Biochemist: An arginine sits on a strand of the GGDEF domain of Escherichia coli DgcQ, a probable diguanylate cyclase, amid a largely hydrophobic site. That domain is our target: HPFSVIQVDLDHFKAINDRFGHQAGDRVLSHAAGLISSSLRAQDVAGRVGGEEFCVILPGASLTEAAEVAERIRLKLNEKEMLIAKSTTIRISASLGVSSSEETGDYDFEQLQSLADRRLYLAKQAGRNRVFASDN

The starting design is a helical minibinder of 75 residues: MSLKLMFKLFDEFVNFMLLLQDEIGDPDKAEEISSVQLSKFRGALELFGASEEDVNEVIDYAARKFRRIIEELRQ

Predicted starting complex, target first:
Amino acid sequence: HPFSVIQVDLDHFKAINDRFGHQAGDRVLSHAAGLISSSLRAQDVAGRVGGEEFCVILPGASLTEAAEVAERIRLKLNEKEMLIAKSTTIRISASLGVSSSEETGDYDFEQLQSLADRRLYLAKQAGRNRVFASDN
Amino acid sequence: MSLKLMFKLFDEFVNFMLLLQDEIGDPDKAEEISSVQLSKFRGALELFGASEEDVNEVIDYAARKFRRIIEELRQ
């Protein structure tokens, strides 16, 4: 049975901290965690990899299914504004990379995470706010 | 799977759970969600081939950490 990995990075997170302060940035991170969690199935697991980076593990998901989950996360993050200050709302977005054990033929989590991270990088280079589930 | 990698994944999982608990804010709901999330994380570690003994060690450590944080939320 396959498993898939999604790497997620919030777009322009440094700019949010610079403009609204680190407490506001922390609220953005908590808000994003809530939306990511609400986008997952019962068996799916999420982790925080870095300051504004998340990882999602999708047991039993094909590459195609994982890409659909990643797109759902992307849409939820970008769909609604969140209150960032007393009277101010913002609309956040994320870039995402997806990989699957189907592609490597084994369950080496570090290899899958690295592949997803490379695709995340490509998503950022392509203009952010998008999902890459392949190298092309 | 090495114990070192397991603790790295654990740290990432815990840091996500801290964000989720902050978003929820309610300690009773945070406790319920932590229990569910620990069960999910155990399943992932088992999927990656970690031994039952190593999984129990990591999960026990995670459960103790979450219990302390939830207690602080109740104060």
């Amino acid at each position: 049975h396959p498993f898939s990995v999604i790497q997620v990075d919030l777009d322009h997170f440094k700019a949010i901290n610079d403009r609204f302060g680190h407490q506001a940035g922390d609220r953005v991170l908590s808000h994003a965690a809530g939306l990511i969690s609400s986008s997952l199935r019962a068996q799916d697991v999420a982790g925080r990899v870095g300051g504004e980076e998340f990882c999602v593990i999708l047991p039993g998901a094909s590459l195609t299914e994982a890409a659909e989950v990643a797109e759902r996360i992307r849409l939820k993050l970008n769909e609604k504004e969140m209150l960032i200050a007393k009277s101010t709302t913002i609309r956040i977005s994320a870039s995402l990379g997806v990989s699957s054990s189907e592609e490597t033929g084994d369950y080496d989590f570090e290899q899958l995470q690295s592949l997803a991270d490379r695709r995340l990088y490509l998503a950022k280079q392509a203009g952010r706010n998008r999902v890459f589930a392949s190298d092309n | 799977m090495s114990l070192k990698l397991m603790f790295k994944l654990f740290d990432e999982f815990v840091n996500f759970m801290l964000l989720l608990q902050d978003e929820i804010g309610d300690p009773d709901k945070a406790e319920e969600i932590s229990s569910v999330q620990l069960s999910k994380f155990r399943g992932a570690l088992e999927l990656f081939g970690a031994s039952e003994e190593d999984v129990n060690e990591v999960i026990d450590y995670a459960a103790r950490k979450f219990r302390r944080i939830i207690e602080e939320l109740r104060q």

How do the two fit together?

Structural biologist: The binder's first helix crosses that arginine, target Arg48, and its second helix reaches target Phe3 and Pro59. All the structures and binding effects here, however believable, are computed rather than measured. Each design makes swaps in the best binder so far, which we call the template.

Biochemist: What happens with N15Q+K40L+A44Y?

Structural biologist: Binder Asn15 lies against target Arg48. In the second helix, Lys40 hydrogen-bonds to the target backbone at Ala42 and Asp44, and Ala44 grazes target Val45. Computed binding goes down. Leu40 meets target Gln43 but cannot make lysine's hydrogen bonds. Tyr44 bonds to the Gln43 backbone and touches target Val45 and Pro59, while binder Leu47 and Phe48 lose contacts. The missing bonds or crowding by tyrosine could be responsible.

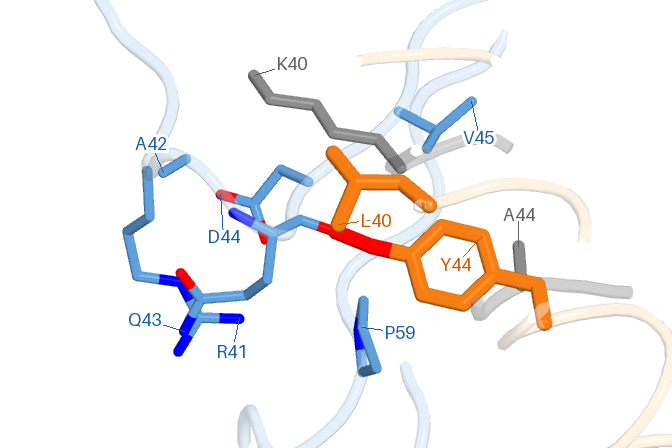
K40L and A44Y near target Ala42, Gln43, Asp44, Val45 and Pro59, with old side chains gray, new ones orange and target residues blue. These views use one predicted model apiece and draw its polar contacts as dashes; the description keeps to bonds found in a majority of the models.

Biochemist: And F13N+N15D+E46K?

Structural biologist: Binder Phe13 skims the target strand from Val45 to Gly47, Asn15 touches target Arg48, and Glu46 has no lasting partner on the target. Computed binding is about unchanged, so the template stays. Asn13 gains a hydrogen bond to the backbone of target Ala46 and Asp15 remains against Arg48, but contacts with target Ser30 and Ser37 fall away. Gains and losses may cancel.

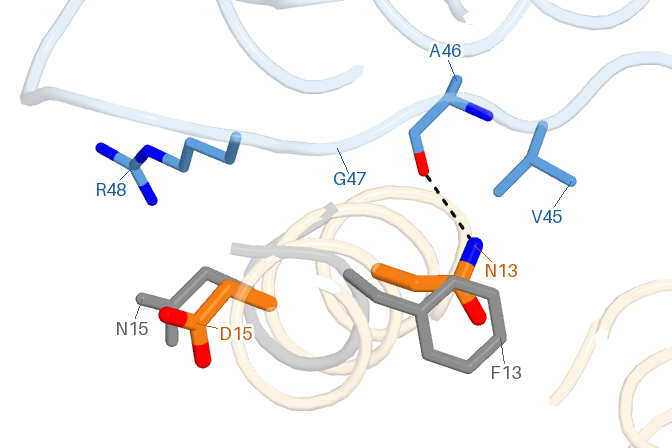
F13N and N15D beside target Val45, Ala46, Gly47 and Arg48.

Biochemist: What about F48T alone?

Structural biologist: Binder Phe48, in the second helix, nestles among target Phe3, Ile57 and Phe109. With this swap, computed binding goes down sharply. Thr48 only brushes Phe3, and neighboring Leu47 loses its own contact with that ring. A small polar side chain probably cannot span this hydrophobic patch.

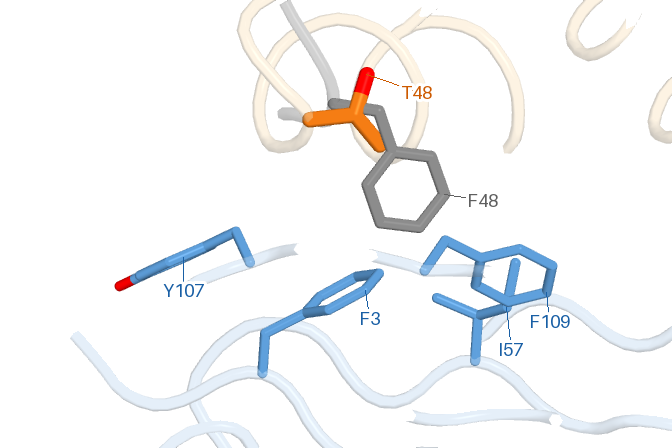
F48T with target Phe3, Ile57, Tyr107 and Phe109.

Biochemist: How does E12N+A44L+L47F fare?

Structural biologist: Binder Glu12 lies along target Gly47, Arg48 and Val49, sharing a main-chain hydrogen bond with the arginine. Ala44 hardly reaches target Val45, and Leu47 rests on target Phe3 and Pro59. Computed binding goes up a great deal, and this becomes the template.

Asn12 keeps the same contacts, Leu44 settles against target Val45 and Ile57, and Phe47 adds target His1. Binder Lys8 also forms a salt bridge with target Glu110. Leucine filling hydrophobic space that alanine leaves empty is an attractive explanation, but the swaps come together, so none can take sole credit.

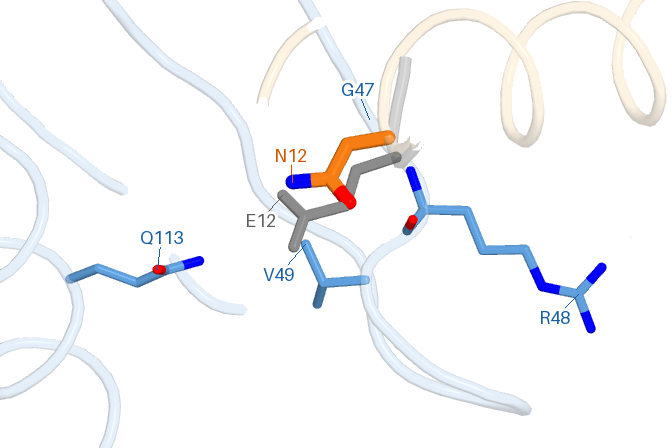
E12N with target Gly47, Arg48, Val49 and Gln113.

Biochemist: What does F47V do to that template?

Structural biologist: Binder Phe47 touches target His1, Phe3 and Pro59. Computed binding holds about level, and the template keeps phenylalanine. Val47 has no persistent contact with the target, which suggests that the ring's contacts are worth little here, unlike those of Phe48 next door.

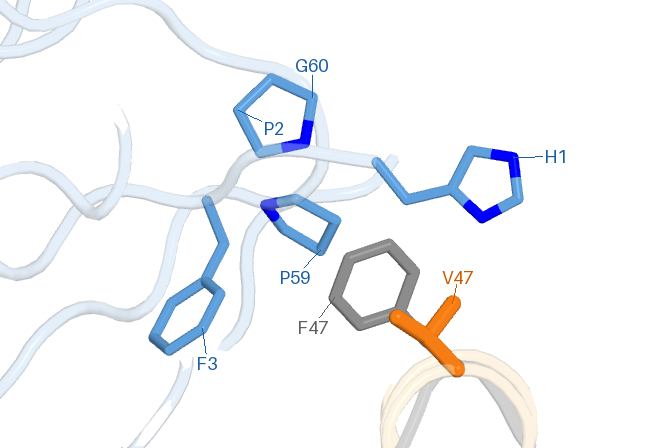
F47V near target His1, Pro2, Phe3, Pro59 and Gly60.

Biochemist: And K8T?

Structural biologist: Binder Lys8, in the first helix, pairs with target Glu110 and hydrogen-bonds to target Gln113. There is no real change in computed binding, and lysine stays. Thr8 makes neither interaction. Surface salt bridges often yield little because water solvates the separated charges well, and that may apply here.

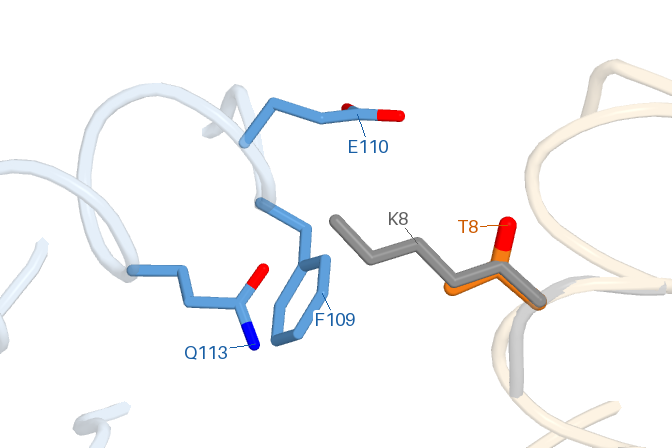
K8T near target Phe109, Glu110 and Gln113.

Biochemist: What comes of F13W+E23Q+F47V?

Structural biologist: Binder Phe13 lightly touches target Val45 through Gly47, Glu23 leans on target Ser30, and Phe47 meets target His1, Phe3 and Pro59. Computed binding goes down steeply. Trp13 still only skims the strand, Gln23 leaves Ser30, and Val47 retains just Pro59. Since F47V is tolerated alone, suspicion falls on tryptophan's bulk, the lost charge at binder position 23, or the combination.

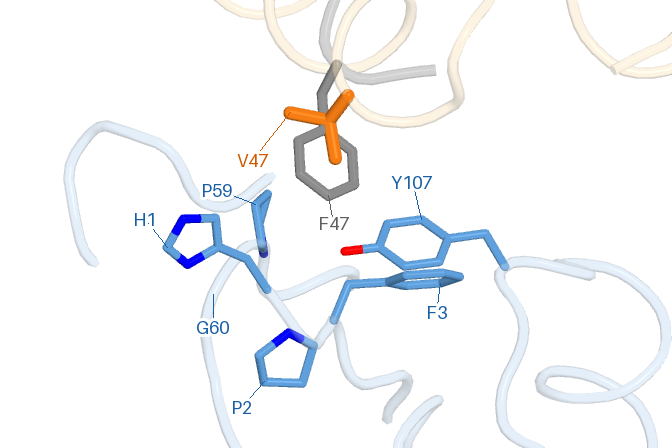
F47V with target His1, Phe3, Pro59 and Tyr107.

Biochemist: What about adding a hydroxyl, with F16Y?

Structural biologist: Binder Phe16 sits between a target helix, at Ala33, Ile36 and Ser37, and the target strands, at Ala46, Gly47 and Phe54. Computed binding goes up slightly, so tyrosine enters the template. Tyr16 hydrogen-bonds to the backbone of Ala33 and Ser37 and reaches target Arg48, but gives up Ile36. The new bonds may only just repay the cost of burying a polar group.

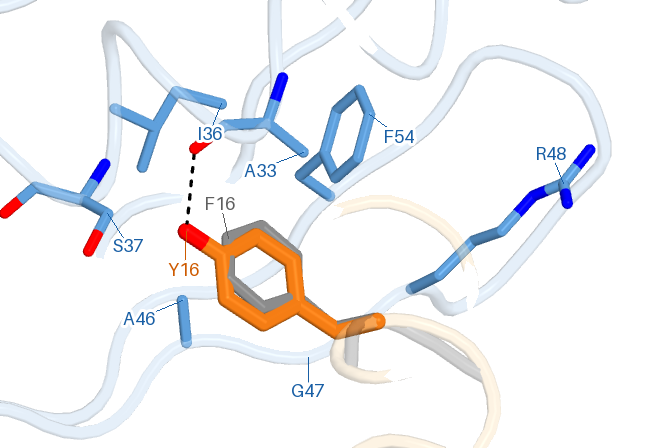
F16Y among target Ala33, Ile36, Ser37, Ala46, Gly47, Arg48 and Phe54.

Biochemist: How about F47M?

Structural biologist: The binder's ring again starts against target His1, Phe3 and Pro59. Computed binding scarcely moves, and the swap is not kept. Met47 reaches the same partners, consistent with a position that accepts hydrophobic side chains of several shapes.

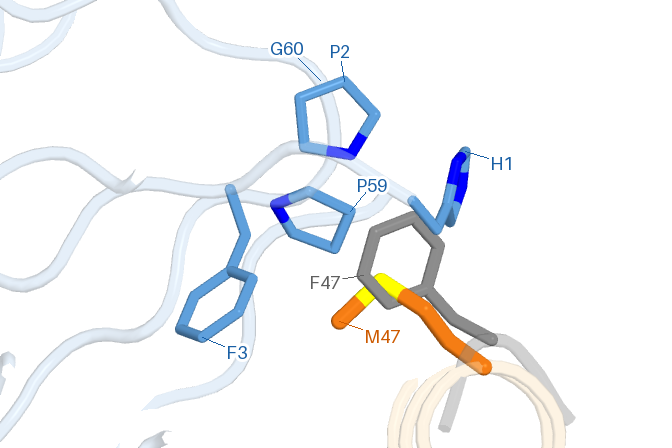
F47M beside target His1, Phe3 and Pro59.

Biochemist: And Y16F+F41L+L73R?

Structural biologist: Binder Tyr16 has its bonds to target Ala33 and Ser37, Phe41 grazes target Val45, and Leu73, in the third helix, makes no regular target contact. Computed binding stays much the same, as does the template. Phe16 trades the hydrogen bonds for target Ile36, Leu41 remains marginal, and Arg73 finds no partner. The pocket seems to accept either ring.

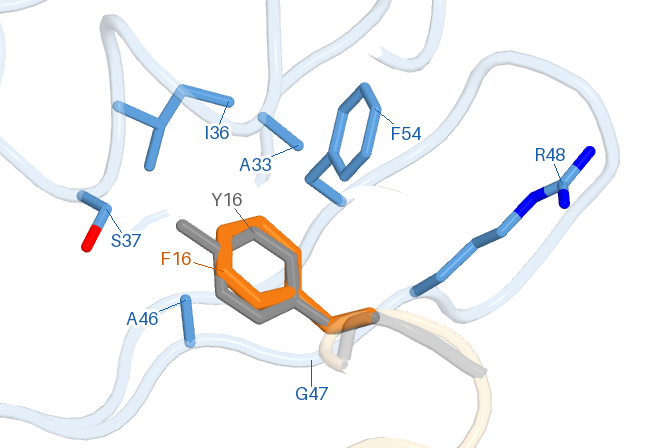
Y16F among target Ala33, Ile36, Ser37 and Phe54.

Biochemist: What if the combination is N15D+Y16F+F41L?

Structural biologist: Binder Tyr16 and Phe41 start as before, with Asn15 against target Arg48. Here computed binding goes down a long way. Asp15 still touches Arg48, Phe16 fills the pocket, and Leu41 drifts off the target. Binder Leu19 loses Arg48, and Lys8 loses its polar partners. It is tempting to blame aspartate, but N15D also appears in an earlier neutral design, and this one lacks L73R too. The contacts do not explain so large a drop.

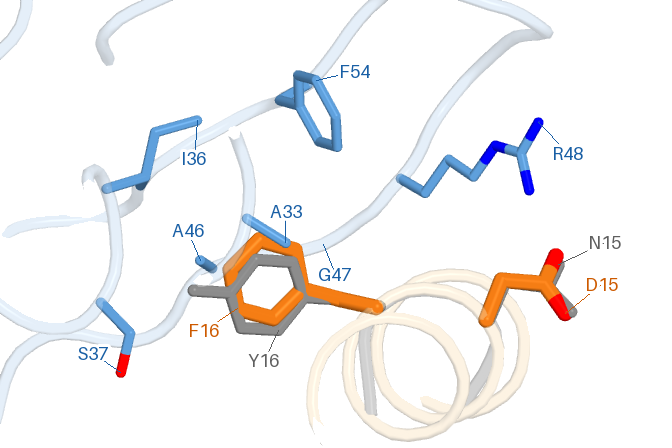
Y16F and N15D with target Ala33, Ser37, Arg48 and Phe54.

Biochemist: What does L20S do?

Structural biologist: Binder Leu20 rests against Ser37 on the target helix. Computed binding goes down with serine there. Ser20 touches target Ala33 instead, and binder Leu19 loses target Ser30. Leucine probably offers better nonpolar cover beside the aromatic pocket, and serine is also less favorable in a helix.

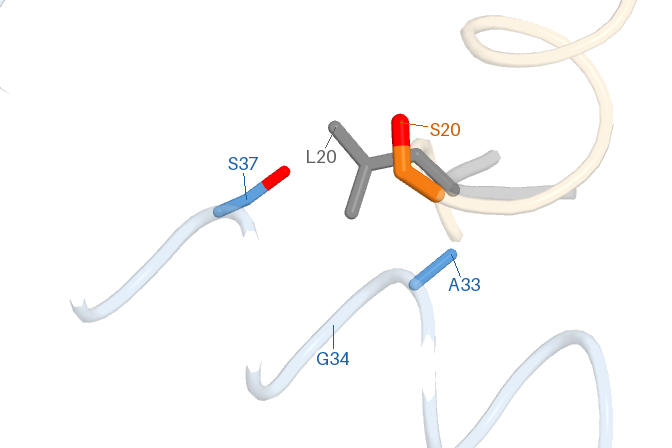
L20S near target Ala33, Gly34 and Ser37.

Biochemist: How does F10G+Y16F+L73R compare?

Structural biologist: Neither Phe10 nor Leu73 of the binder consistently touches the target, while Tyr16 bonds to the target helix. Computed binding goes up a little, making this the template. Gly10 and Arg73 stay off the interface, and Phe16 regains target Ile36. Binder Met1, Leu5 and Phe13 pick up target Phe109, Glu110 and Val45, respectively, as the Lys8 salt bridge disappears. The first helix may be settling differently, though no single swap can be credited.

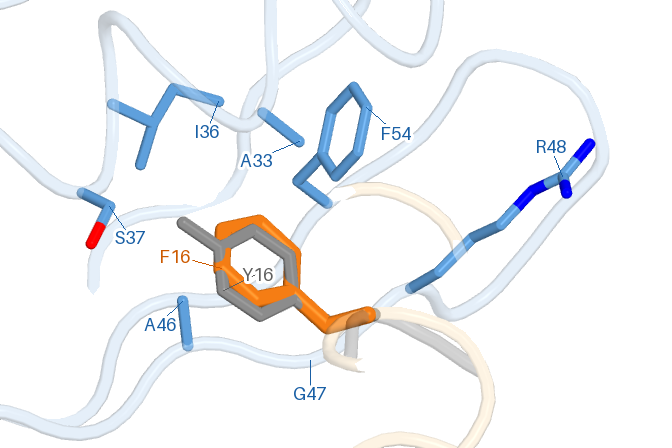
Y16F with target Ala33, Ile36, Ser37, Ala46 and Phe54.

Biochemist: And G10A+N12E+N15D?

Structural biologist: Binder Gly10 has no stable target contact, Asn12 follows target Gly47 through Val49, and Asn15 touches target Arg48. Computed binding is essentially level, so the template stands. Ala10 stays clear, while Glu12 and Asp15 preserve the old contacts. The hydrogen bond from binder position 12 uses main-chain atoms, which may be why either side chain serves. Extra negative charge near the arginine brings no evident reward.

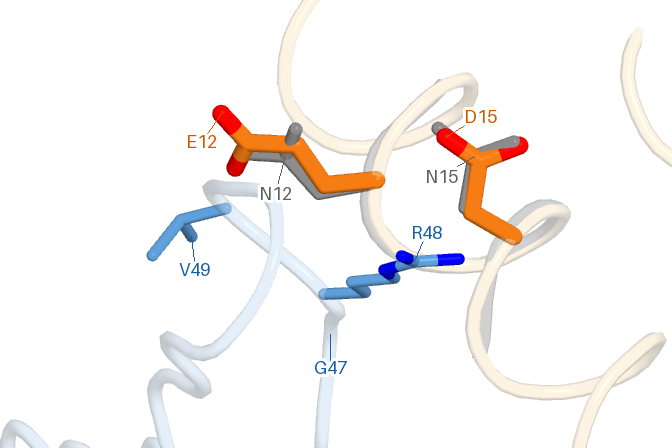
N12E and N15D alongside target Gly47, Arg48 and Val49.

Biochemist: What about L5A+L9I+E23D?

Structural biologist: Binder Leu5 touches target Phe109 and Glu110, and Leu9 shares Phe109. Binder Glu23 meets target Ser30 and bonds to the backbone of target His31. Computed binding shows little difference, and the swaps are left behind. Ala5 loses contact, Ile9 adds target Ile57, and Asp23 keeps Ser30 without the hydrogen bond. Either these contacts are minor or the changes offset each other.

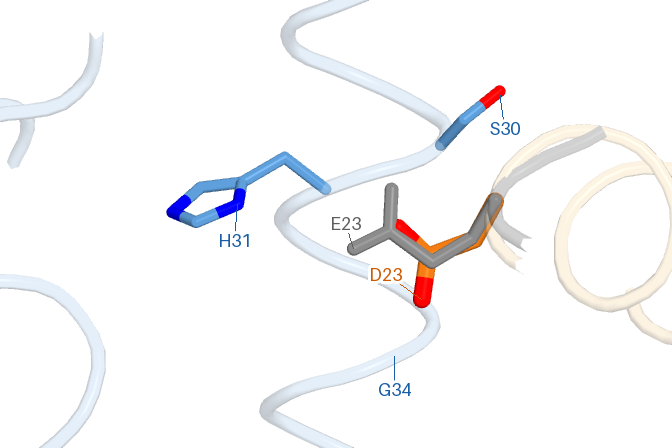
E23D near target Ser30, His31 and Gly34.

Biochemist: What happens with N15E+L19S+D22T?

Structural biologist: Binder Asn15 touches target Arg48, Leu19 covers target Leu29, Ser30, Ala33 and Phe54, and Asp22 just brushes Ser30. Computed binding goes down. Glu15 stays on Arg48 and Thr22 rests against Ser30, while Ser19 exchanges leucine's whole patch for a hydrogen bond to Arg48. Lost hydrophobic burial is a likely cause, although that swap is not isolated.

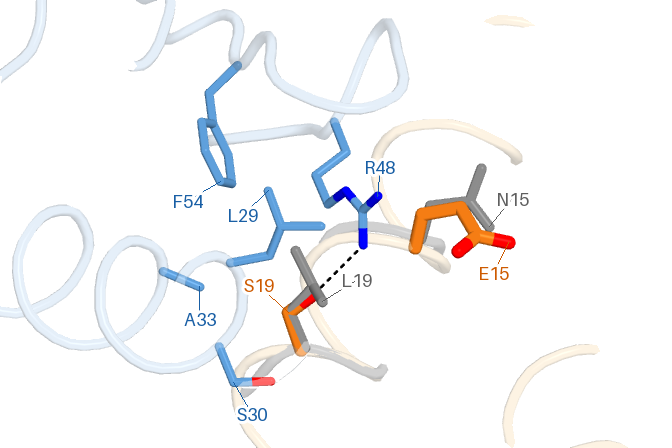
L19S and N15E with target Leu29, Ser30, Ala33, Arg48 and Phe54.

Biochemist: Which design ranks highest overall?

Structural biologist: The one carrying F10G+E12N+A44L+L47F+L73R relative to the start, with position 16 back at phenylalanine. Its computed binding is far above the starting design's, and its interface is predicted with confidence. Its sequence is: MSLKLMFKLGDNFVNFMLLLQDEIGDPDKAEEISSVQLSKFRGLLEFFGASEEDVNEVIDYAARKFRRIIEERRQ

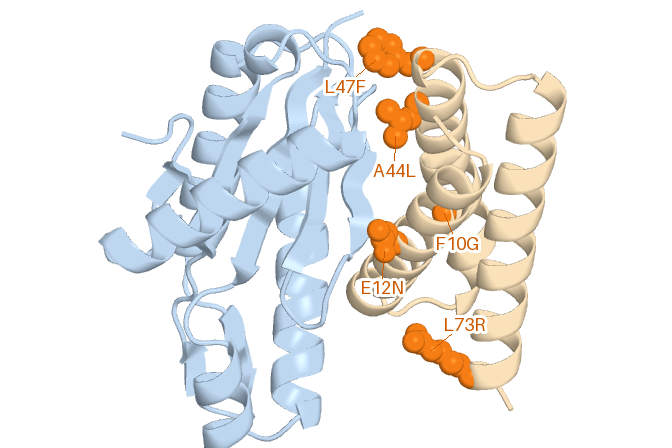
The final complex, with the target pale blue, the binder pale orange and side chains that differ from the start as orange spheres.

Biochemist: So what does this target want from a binder?

Structural biologist: The predictions favor hydrophobic coverage from two helices. On the first, they favor phenylalanine or tyrosine at binder position 16, between target Ala33 and Phe54, with leucines at 19 and 20 against the target helix. Position 12, as asparagine or glutamate, supplies a backbone hydrogen bond to target Arg48. On the second helix, they favor phenylalanine at 48 against target Phe3 and Ile57, and probably leucine at 44 over target Val45 and Ile57. Binder position 47 accepts phenylalanine, methionine or valine, and the salt bridge from position 8 appears dispensable.

The clearest things to avoid are small polar side chains at binder positions 48 and 20, and probably 19. Tyrosine at 44 with loss of Lys40, and tryptophan at 13 with glutamine at 23, look unfavorable too, though only as parts of combined swaps. No design with an acid at binder position 15 improves computed binding, despite the target arginine beside it.